# Side-chain swaps in an antibody Fv against a Pontibacter SpoIIAA-like protein

Target, a SpoIIAA-like protein from Pontibacter: MILLQNSILRLEYNPATDILQVRYPDLQRYHLSEIRHSLQIMVETIRNYDVRKLMLDARTTSIEIEEEENRQLTLELAGMLSKTRLTKVARVQPSDPEKESRAQRNIEAARKAGILNYEVGTFTTPEEALIWLKA

Starting Fv: VH: EVQLLESGGGLVQPGGSLRLSCAASGISSYIPIPIYWVRQAPGKGLEWIGSILNNEQSNTYYADSAKGRFTISRDNSKNTLYLQMNSLRAEDTAVYYCARGRPRRGGFLALWGQGTLVTVSS VL: DIQMTQSPSSLSASVGDRVTITCQASESVSTKVLAWYQQKPGKAPKLLIYRASSLESGVPSRFSGSGSGTDFTLTISSLQPEDFATYYCQQFNFDESPSVTFGGGTKVEIK

Backbone model:
């Protein structure tokens, strides 16, 4: 069921698998406040439906903010997600060694901050991510 | 405290039209929670009529008994949900409830109005 | 659409009795989408159990829900005078045509 679809987010939830699929928003500096608000809506949706498994699909996401801004947003999101009952979060992104290296650094920063209460996986296709989320 | 209040029920002839309202006070509109119309004919069980999501698209869903005759809409400025009923039939006679979830209750019907009676008779 | 069949359609019981009401789905449903409601005459329904087994706030602990797949159960461990009502199960249908299905109801009457 599509719970929300706007210019920033798309939320699709399947209670049979308990997976929320999210199209991750484009990251643009002049829209950061709207992006943060939309991510708060996503987190409240996760709480409201007691979602346990999350897919963040960033395959079409453009990143037009600096790496430090992106790291801070990632830490903010991880902090919000740590206050839910999520057990697994899958990230789906294009195969790109530089983007993969940055994603791993951001995940490790969140892990070192002690705010990851769930497993995090990184994948290049939704099909791989779904297999892992269902396991 | 969140409350739902239906209004607009009454007596109408077959083939007529009626618009029901559901006023929803104290409800946050920023999370996508379905709002439902549910009816109950005298001495019968509960029947889902349709739903609307409080998202930007205001996606609506209808039971087969309602498709083509009933329309669900909302006015965000008034926190009000509407059920427009057209081509009414005797079998549409029922108490009509609006219902919705509340935080941590997803799509469950945690909050119910008191209902409004619609009587369709010749 | 998924059909929800409740059993029994009515029952008579005494205060203090253990009461069991069943709901059978025409196909398997997730516990995440299953609920039980109580309705007293002339009043709106009230949510009792959500996600098959979780108690709604303010619901007495004598109410419990269980089951999975196609078979779900509402149990009242020791019936009280205020529990005489009609009980409905309900599921969300999350297929391509989202819908909501209620069971036919179970009327619980005092013996």
């Amino acid at each position: 069921m599509i719970l929300l679809q706007n210019s920033i987010l798309r939320l699709e939830y399947n209670p049979a698998t308990d997976i929320l699929q999210v199209r991750y928003p484009d990251l643009q500096r002049y829209h950061l406040s709207e992006i943060r608000h939309s991510l708060q809506i996503m987190v409240e949706t996760i709480r409201n439906y007691d979602v346990r498994k999350l897919m963040l699909d960033a395959r079409t996401t453009s990143i037009e903010i600096e790496e430090e801004e992106n790291r801070q947003l990632t830490l903010e999101l991880a902090g919000m997600l740590s206050k839910t009952r999520l057990t697994k979060v899958a990230r789906v992104q294009p195969s790109d060694p530089e983007k993969e290296s940055r994603a791993q650094r951001n995940i490790e920063a969140a892990r070192k901050a002690g705010i990851l209460n769930y497993e995090v996986g990184t994948f290049t296709t939704p099909e791989e991510a779904l297999i892992w989320l269902k396991a | 405290e969140v409350q739902l209040l239906e209004s607009g029920g009454g007596l109408v002839q077959p083939g007529g039209s009626l618009r029901l309202s559901c006023a929803a006070s104290g409800i946050s509109s920023y999370i996508p929670i379905p709002i439902y119309w549910v009816r109950q004919a005298p001495g019968k069980g509960l029947e889902w009529i349709g739903s609307i999501l409080n998202n930007e698209q205001s996606n609506t869903y209808y039971a087969d008994s309602a498709k083509g005759r009933f329309t669900i809409s909302r006015d965000n400025s008034k926190n009000t949900l509407y059920l427009q009923m057209n081509s009414l039939r005797a079998e549409d006679t029922a108490v009509y409830y609006c219902a919705r979830g509340r935080p941590r209750r997803g799509g469950f019907l945690a909050l119910w109005g008191q209902g409004t009676l619609v009587t369709v008779s010749s | 659409d998924i059909q929800m069949t409740q059993s029994p359609s009515s029952l008579s019981a005494s205060v203090g009795d253990r009461v069991t009401i069943t709901c059978q789905a025409s196909e398997s449903v997730s516990t995440k989408v299953l609920a039980w409601y109580q309705q007293k005459p002339g009043k709106a329904p009230k949510l009792l159990i959500y996600r098959a087994s979780s108690l709604e706030s303010g619901v007495p602990s004598r109410f419990s829900g269980s089951g999975s797949g196609t078979d779900f159960t509402l149990t009242i461990s020791s019936l009280q005078p205020e529990d005489f009502a009609t009980y409905y199960c309900q599921q969300f249908n999350f297929d391509e045509s989202p819908s909501v299905t209620f069971g036919g109801g179970t009327k619980v009457e005092i013996k």

The site combines strand residues near the target's N terminus, a loop containing Pro15, and a helical stretch from Ile41 to Tyr49. The antibody's heavy chain (HC) meets the N terminus and helix, while its light chain (LC) lies around Pro15, Asp18 and Asp50. Numbering is sequential along each chain, and residues without an HC or LC prefix belong to the target.

All structures and binding effects here are computed predictions, not measurements. Each variant is compared with the parent, the best design up to that point.

## HC Gly106Tyr

Problem: HC Gly106, in CDR-H3, forms a backbone-to-backbone hydrogen bond with Asn48. What does tyrosine do here?

Solution: Predicted affinity decreases sharply, and the parent stays. The variant cannot be placed on the target with confidence, so its contacts are unknown. The loop may lie too close to the helix to admit a ring.

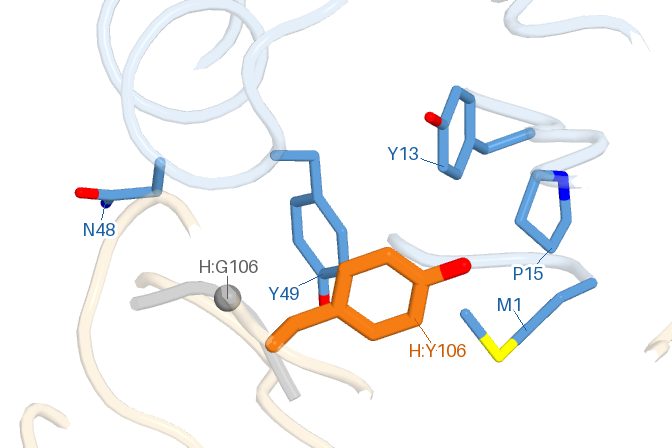
HC Gly106Tyr with Asn48 and Tyr49, showing the old side chain in gray, the new one in orange and target residues in blue. Each close-up shows one of several predicted models, with close polar atoms joined by dashes; a bond that most other predictions lack is treated as absent in the text.

## HC Gly107Leu

Problem: The neighboring HC Gly107 only grazes Tyr49. How does leucine compare?

Solution: The modelled interface improves, and this variant becomes the parent. Leucine rests against Pro15 and Tyr49, probably filling nonpolar space that glycine leaves empty. Nearby, HC Pro34 gains contact with Tyr49 and LC Lys32 loses its bonds to Asp50.

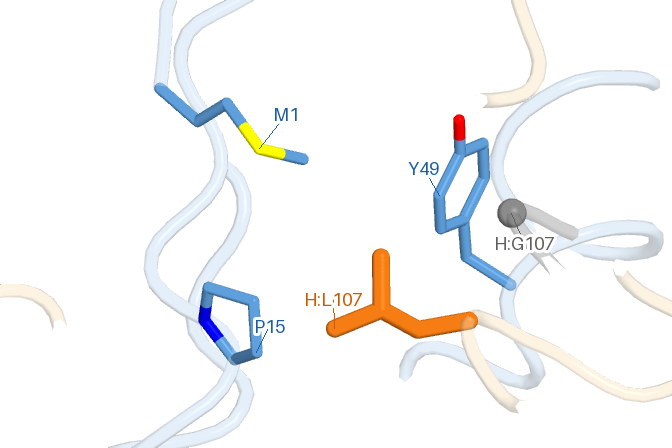
HC Gly107Leu with target Met1, Pro15 and Tyr49.

## LC Lys32Pro

Problem: LC Lys32, in CDR-L1, now hydrogen-bonds to the Thr17 backbone, touches Asp18 and sits near the like-charged Lys53. What follows from a swap to proline?

Solution: Computed binding holds about level, so the parent is kept. Proline merely brushes Pro15 and Ala16. Either the lysine's contacts are worth little, or relief from repulsion offsets their loss.

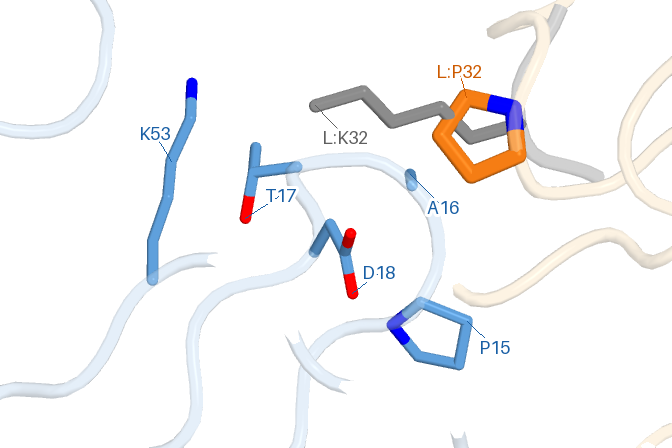
LC Lys32Pro with target Pro15, Ala16, Thr17, Asp18 and Lys53.

## HC Leu53Asn

Problem: HC Leu53, in CDR-H2, leans on Leu3. How does asparagine, similar in size but polar, fare?

Solution: Computed binding goes down steeply, and the swap is dropped. Asparagine hydrogen-bonds to the Ile2 backbone but gives up the contact with Leu3. That bond, formed in competition with water, probably cannot repay the lost hydrophobic burial.

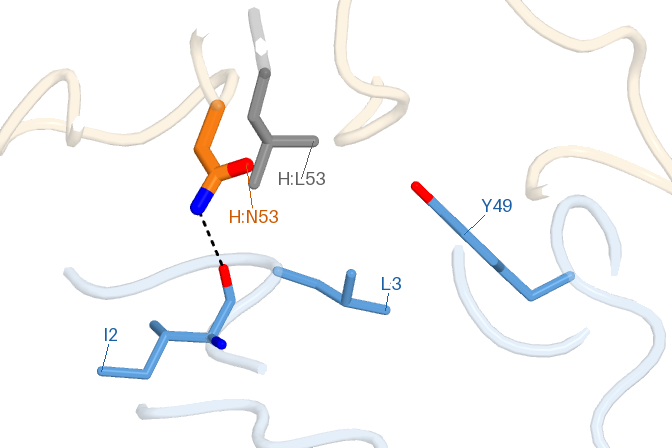
HC Leu53Asn with target Ile2, Leu3 and Tyr49.

## LC Lys32Arg

Problem: LC Lys32 still contacts Thr17 and Asp18, close to Lys53. What is the effect of arginine?

Solution: Predicted affinity is essentially unchanged, and the parent stands. Arginine lies against Asp18 and forms a salt bridge with it, but lacks the bond to Thr17. With lysine, proline and arginine faring alike, this position seems to contribute little.

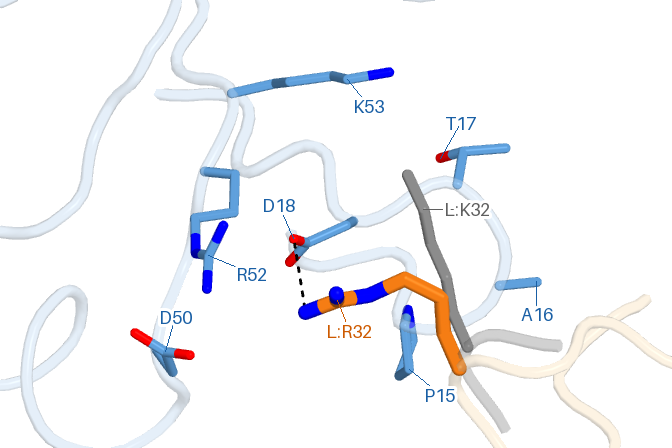
LC Lys32Arg with target Thr17, Asp18, Asp50, Arg52 and Lys53.

## HC Ile31Asn

Problem: HC Ile31, in CDR-H1, lies along the helix against Ile41, Glu44, Thr45 and Asn48. What happens with asparagine?

Solution: The modelled interface is neither better nor worse to any clear degree, so isoleucine remains. Asparagine trades the packing for a hydrogen bond to Asn48. This helix face is largely polar, which may explain why either chemistry serves.

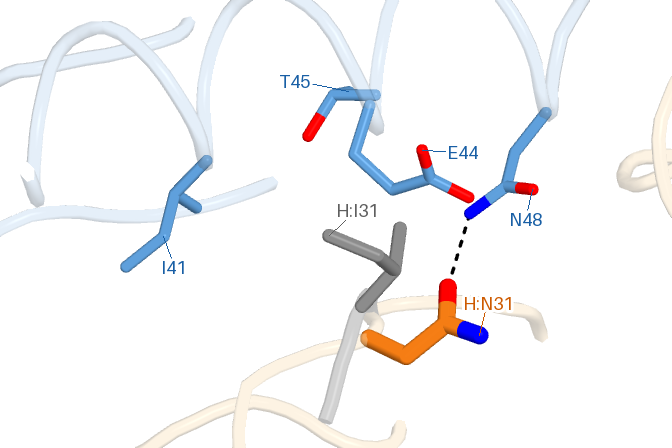
HC Ile31Asn with target Ile41, Glu44, Thr45 and Asn48.

## HC Pro103Asn

Problem: HC Pro103, in CDR-H3, makes only glancing contact with Asn48. Where does asparagine leave the design?

Solution: Predicted affinity decreases, and the parent is retained. The new side chain hydrogen-bonds to Asn48, so the contacts alone do not explain the decline. Proline's rigidity may be worth more than that bond.

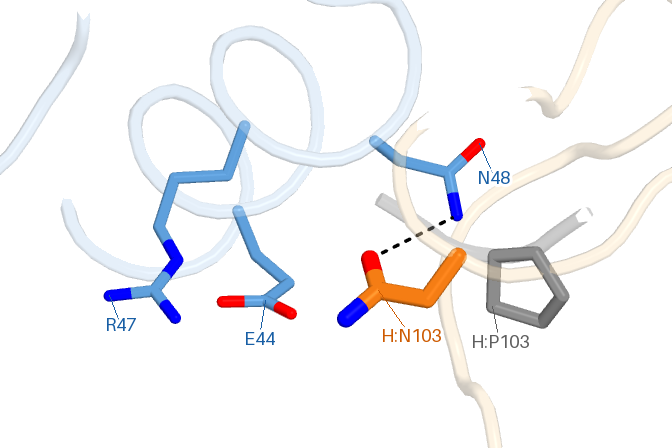
HC Pro103Asn with target Glu44, Arg47 and Asn48.

## HC Pro103Arg

Problem: The same HC Pro103, just within reach of Asn48, becomes arginine. What is the result?

Solution: Computed binding goes up, making this the new parent. Arginine forms a salt bridge with Glu44 and lies along Arg47. Its reach and charge pairing apparently outweigh both the repulsion from Arg47 and any rigidity lost, which the shorter, neutral asparagine does not manage.

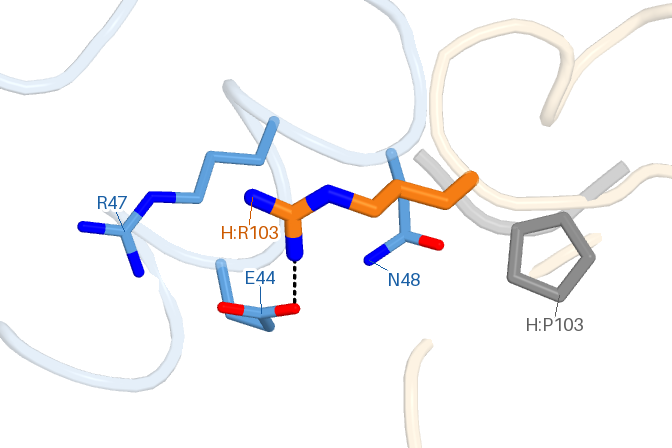
HC Pro103Arg with target Glu44, Arg47 and Asn48.

## HC Arg104Gly

Problem: HC Arg104 makes main-chain hydrogen bonds with the backbone of Arg47 and Asn48, touches Asp50 and sits near Arg85. What does removing its side chain do?

Solution: Predicted affinity increases, and glycine is carried forward. The backbone bonds survive, while the Asp50 contact and the like-charge approach to Arg85 disappear. Less repulsion, or greater backbone freedom, may account for the gain. Elsewhere, HC Ile31 picks up contact with Thr45 and HC Asn55 loses its bond to Leu3.

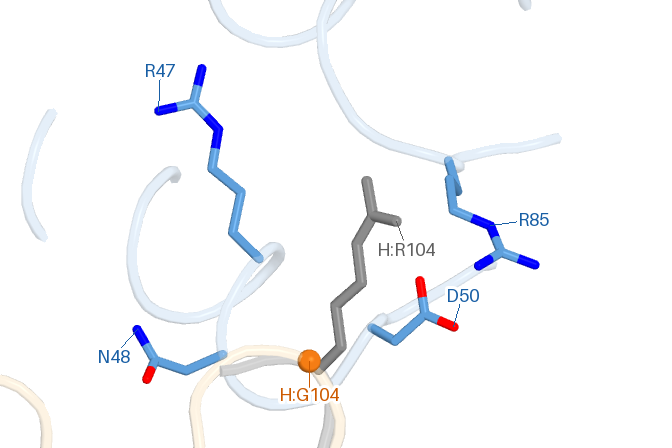
HC Arg104Gly with target Arg47, Asn48, Asp50 and Arg85.

## HC Ile31Thr/Asn55Val

Problem: HC Ile31 covers the helix from Ile41 to Asn48, and HC Asn55, in CDR-H2, hydrogen-bonds to the Ile2 backbone. How do threonine and valine perform together?

Solution: The modelled interface deteriorates, and neither swap is kept. Threonine hydrogen-bonds to Glu44, while HC Arg103 loses its salt bridge to that residue. Valine has no polar side-chain group to offer the strand and scarcely reaches Leu3. Either loss could matter, and neither swap is tested alone.

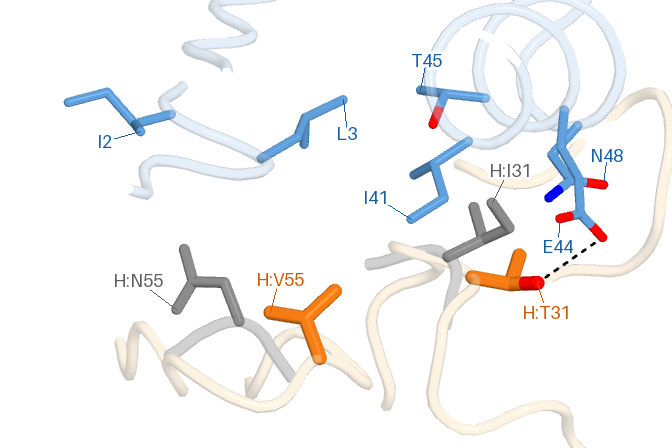
HC Ile31Thr/Asn55Val with target Ile2, Leu3, Ile41, Glu44, Thr45 and Asn48.

## LC Phe92Leu

Problem: LC Phe92, in CDR-L3, has no consistent contact with the target. What does leucine bring?

Solution: Computed binding stays about the same, and the parent is unchanged. Leucine skims Pro15 while LC Phe94 loses contact with it, perhaps an even exchange.

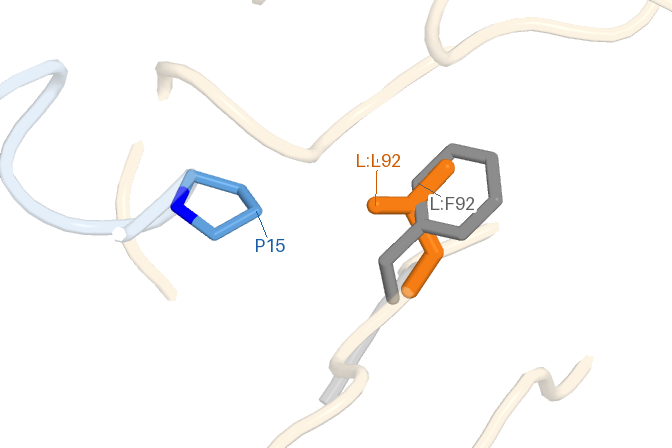
LC Phe92Leu with target Pro15.

## HC Pro32Trp

Problem: HC Pro32, in CDR-H1, nestles against Leu3, and its backbone hydrogen-bonds to Tyr49. What comes of putting tryptophan here?

Solution: Computed binding goes down, so proline stays. Tryptophan keeps the Tyr49 bond and meets Leu4 and Ile41 instead of Leu3. HC Asn55 regains its bond to Leu3, but HC Ile31 comes away from Ile41, Glu44 and Thr45. The bulky ring probably disturbs how the loop sits on the helix.

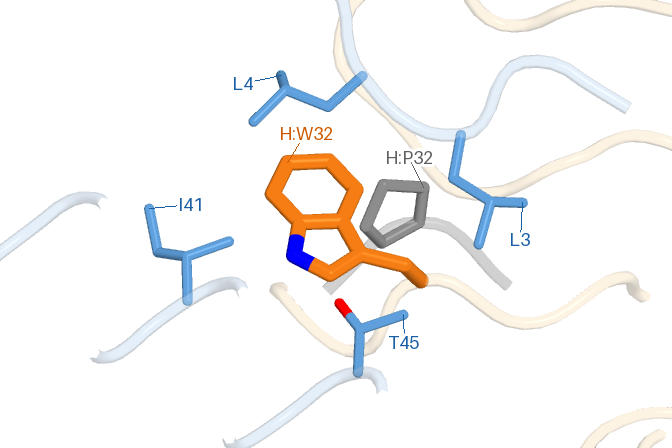
HC Pro32Trp with target Leu3, Leu4, Ile41 and Thr45.

## HC Gly106Glu

Problem: HC Gly106 still bonds to the Asn48 backbone through its own. How does glutamate behave in its place?

Solution: The modelled interface deteriorates markedly, and the variant is set aside. Glutamate presses against Asn48 and Tyr49, but the backbone bond is gone and HC Arg103 leaves Arg47. New LC Lys32 bonds to Asp18 and Asp50 do not compensate. Taken with tyrosine, this suggests the loop needs glycine's small size or unusual backbone angles.

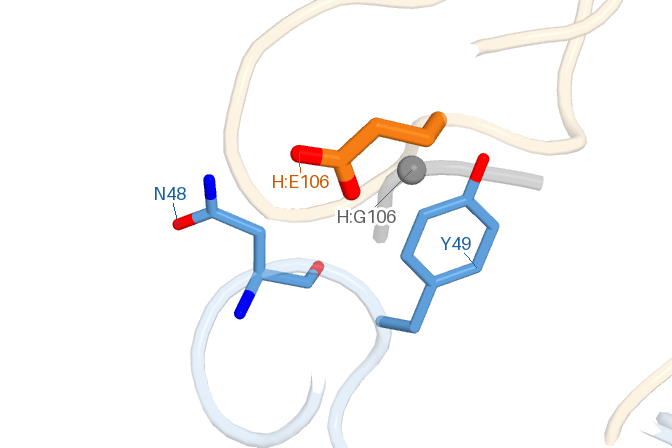
HC Gly106Glu with target Asn48 and Tyr49.

## HC Pro34Leu/LC Phe92Leu

Problem: HC Pro34, in CDR-H1, touches Tyr49, while LC Phe92 has no lasting target contact. What happens when both become leucine?

Solution: Predicted affinity increases, and both swaps are kept. HC Leu34 sits against Met1 and makes a backbone hydrogen bond to Tyr49, plausibly using the amide hydrogen that proline lacks. The framework residue HC Tyr61 also meets Met1, and LC Leu92 takes over from LC Phe94 at Pro15, although LC Arg51 loses a salt bridge to Asp50. Since LC Phe92Leu alone makes little difference, the gain likely comes from HC Pro34Leu, by itself or through the pairing.

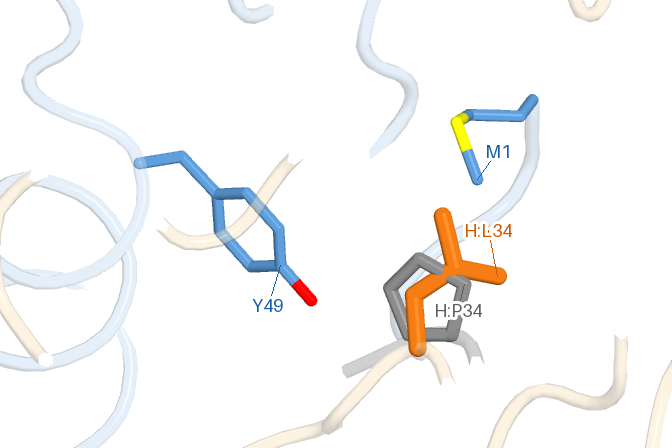
HC Pro34Leu with target Met1 and Tyr49.

## The resulting design

The best design carries HC Pro34Leu/Pro103Arg/Arg104Gly/Gly107Leu and LC Phe92Leu. Its interface is modelled with confidence, and its predicted affinity is far higher than that of the starting Fv.

Final Fv: VH: EVQLLESGGGLVQPGGSLRLSCAASGISSYIPILIYWVRQAPGKGLEWIGSILNNEQSNTYYADSAKGRFTISRDNSKNTLYLQMNSLRAEDTAVYYCARGRRGRGLFLALWGQGTLVTVSS VL: DIQMTQSPSSLSASVGDRVTITCQASESVSTKVLAWYQQKPGKAPKLLIYRASSLESGVPSRFSGSGSGTDFTLTISSLQPEDFATYYCQQLNFDESPSVTFGGGTKVEIK

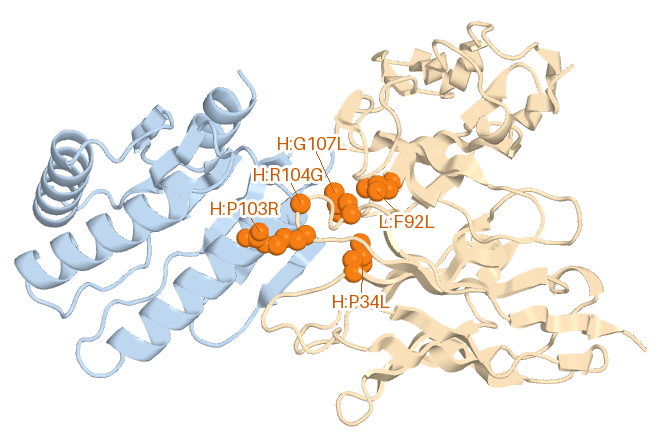
The whole final complex, with the target in pale blue, the binder in pale orange and side chains that differ from the start as orange spheres.

## What this target wants

The predictions favor a CDR-H3 whose backbone, from HC 104 to 106, hydrogen-bonds to the helix end at Arg47 and Asn48. Glycine is preferred at HC 104 and 106, beside an arginine at HC 103 that reaches Glu44.

They also favor moderately sized nonpolar residues over the hydrophobic patches: HC Leu107 on Tyr13, Pro15 and Tyr49, HC Leu53 and HC Pro32 on Leu3, and probably HC Leu34 on Met1. HC Asn55 bonds to the N-terminal strand's backbone, though its separate value is untested. HC 31 accepts isoleucine or asparagine, and LC 32 and LC 92 tolerate the swaps tried.

The changes the predictions disfavor are a sizeable side chain at HC 106, a polar replacement for HC Leu53, a bulky ring at HC 32 and a short amide at HC 103. A new hydrogen bond or salt bridge does not by itself raise predicted affinity, so weigh it against what the old residue provides.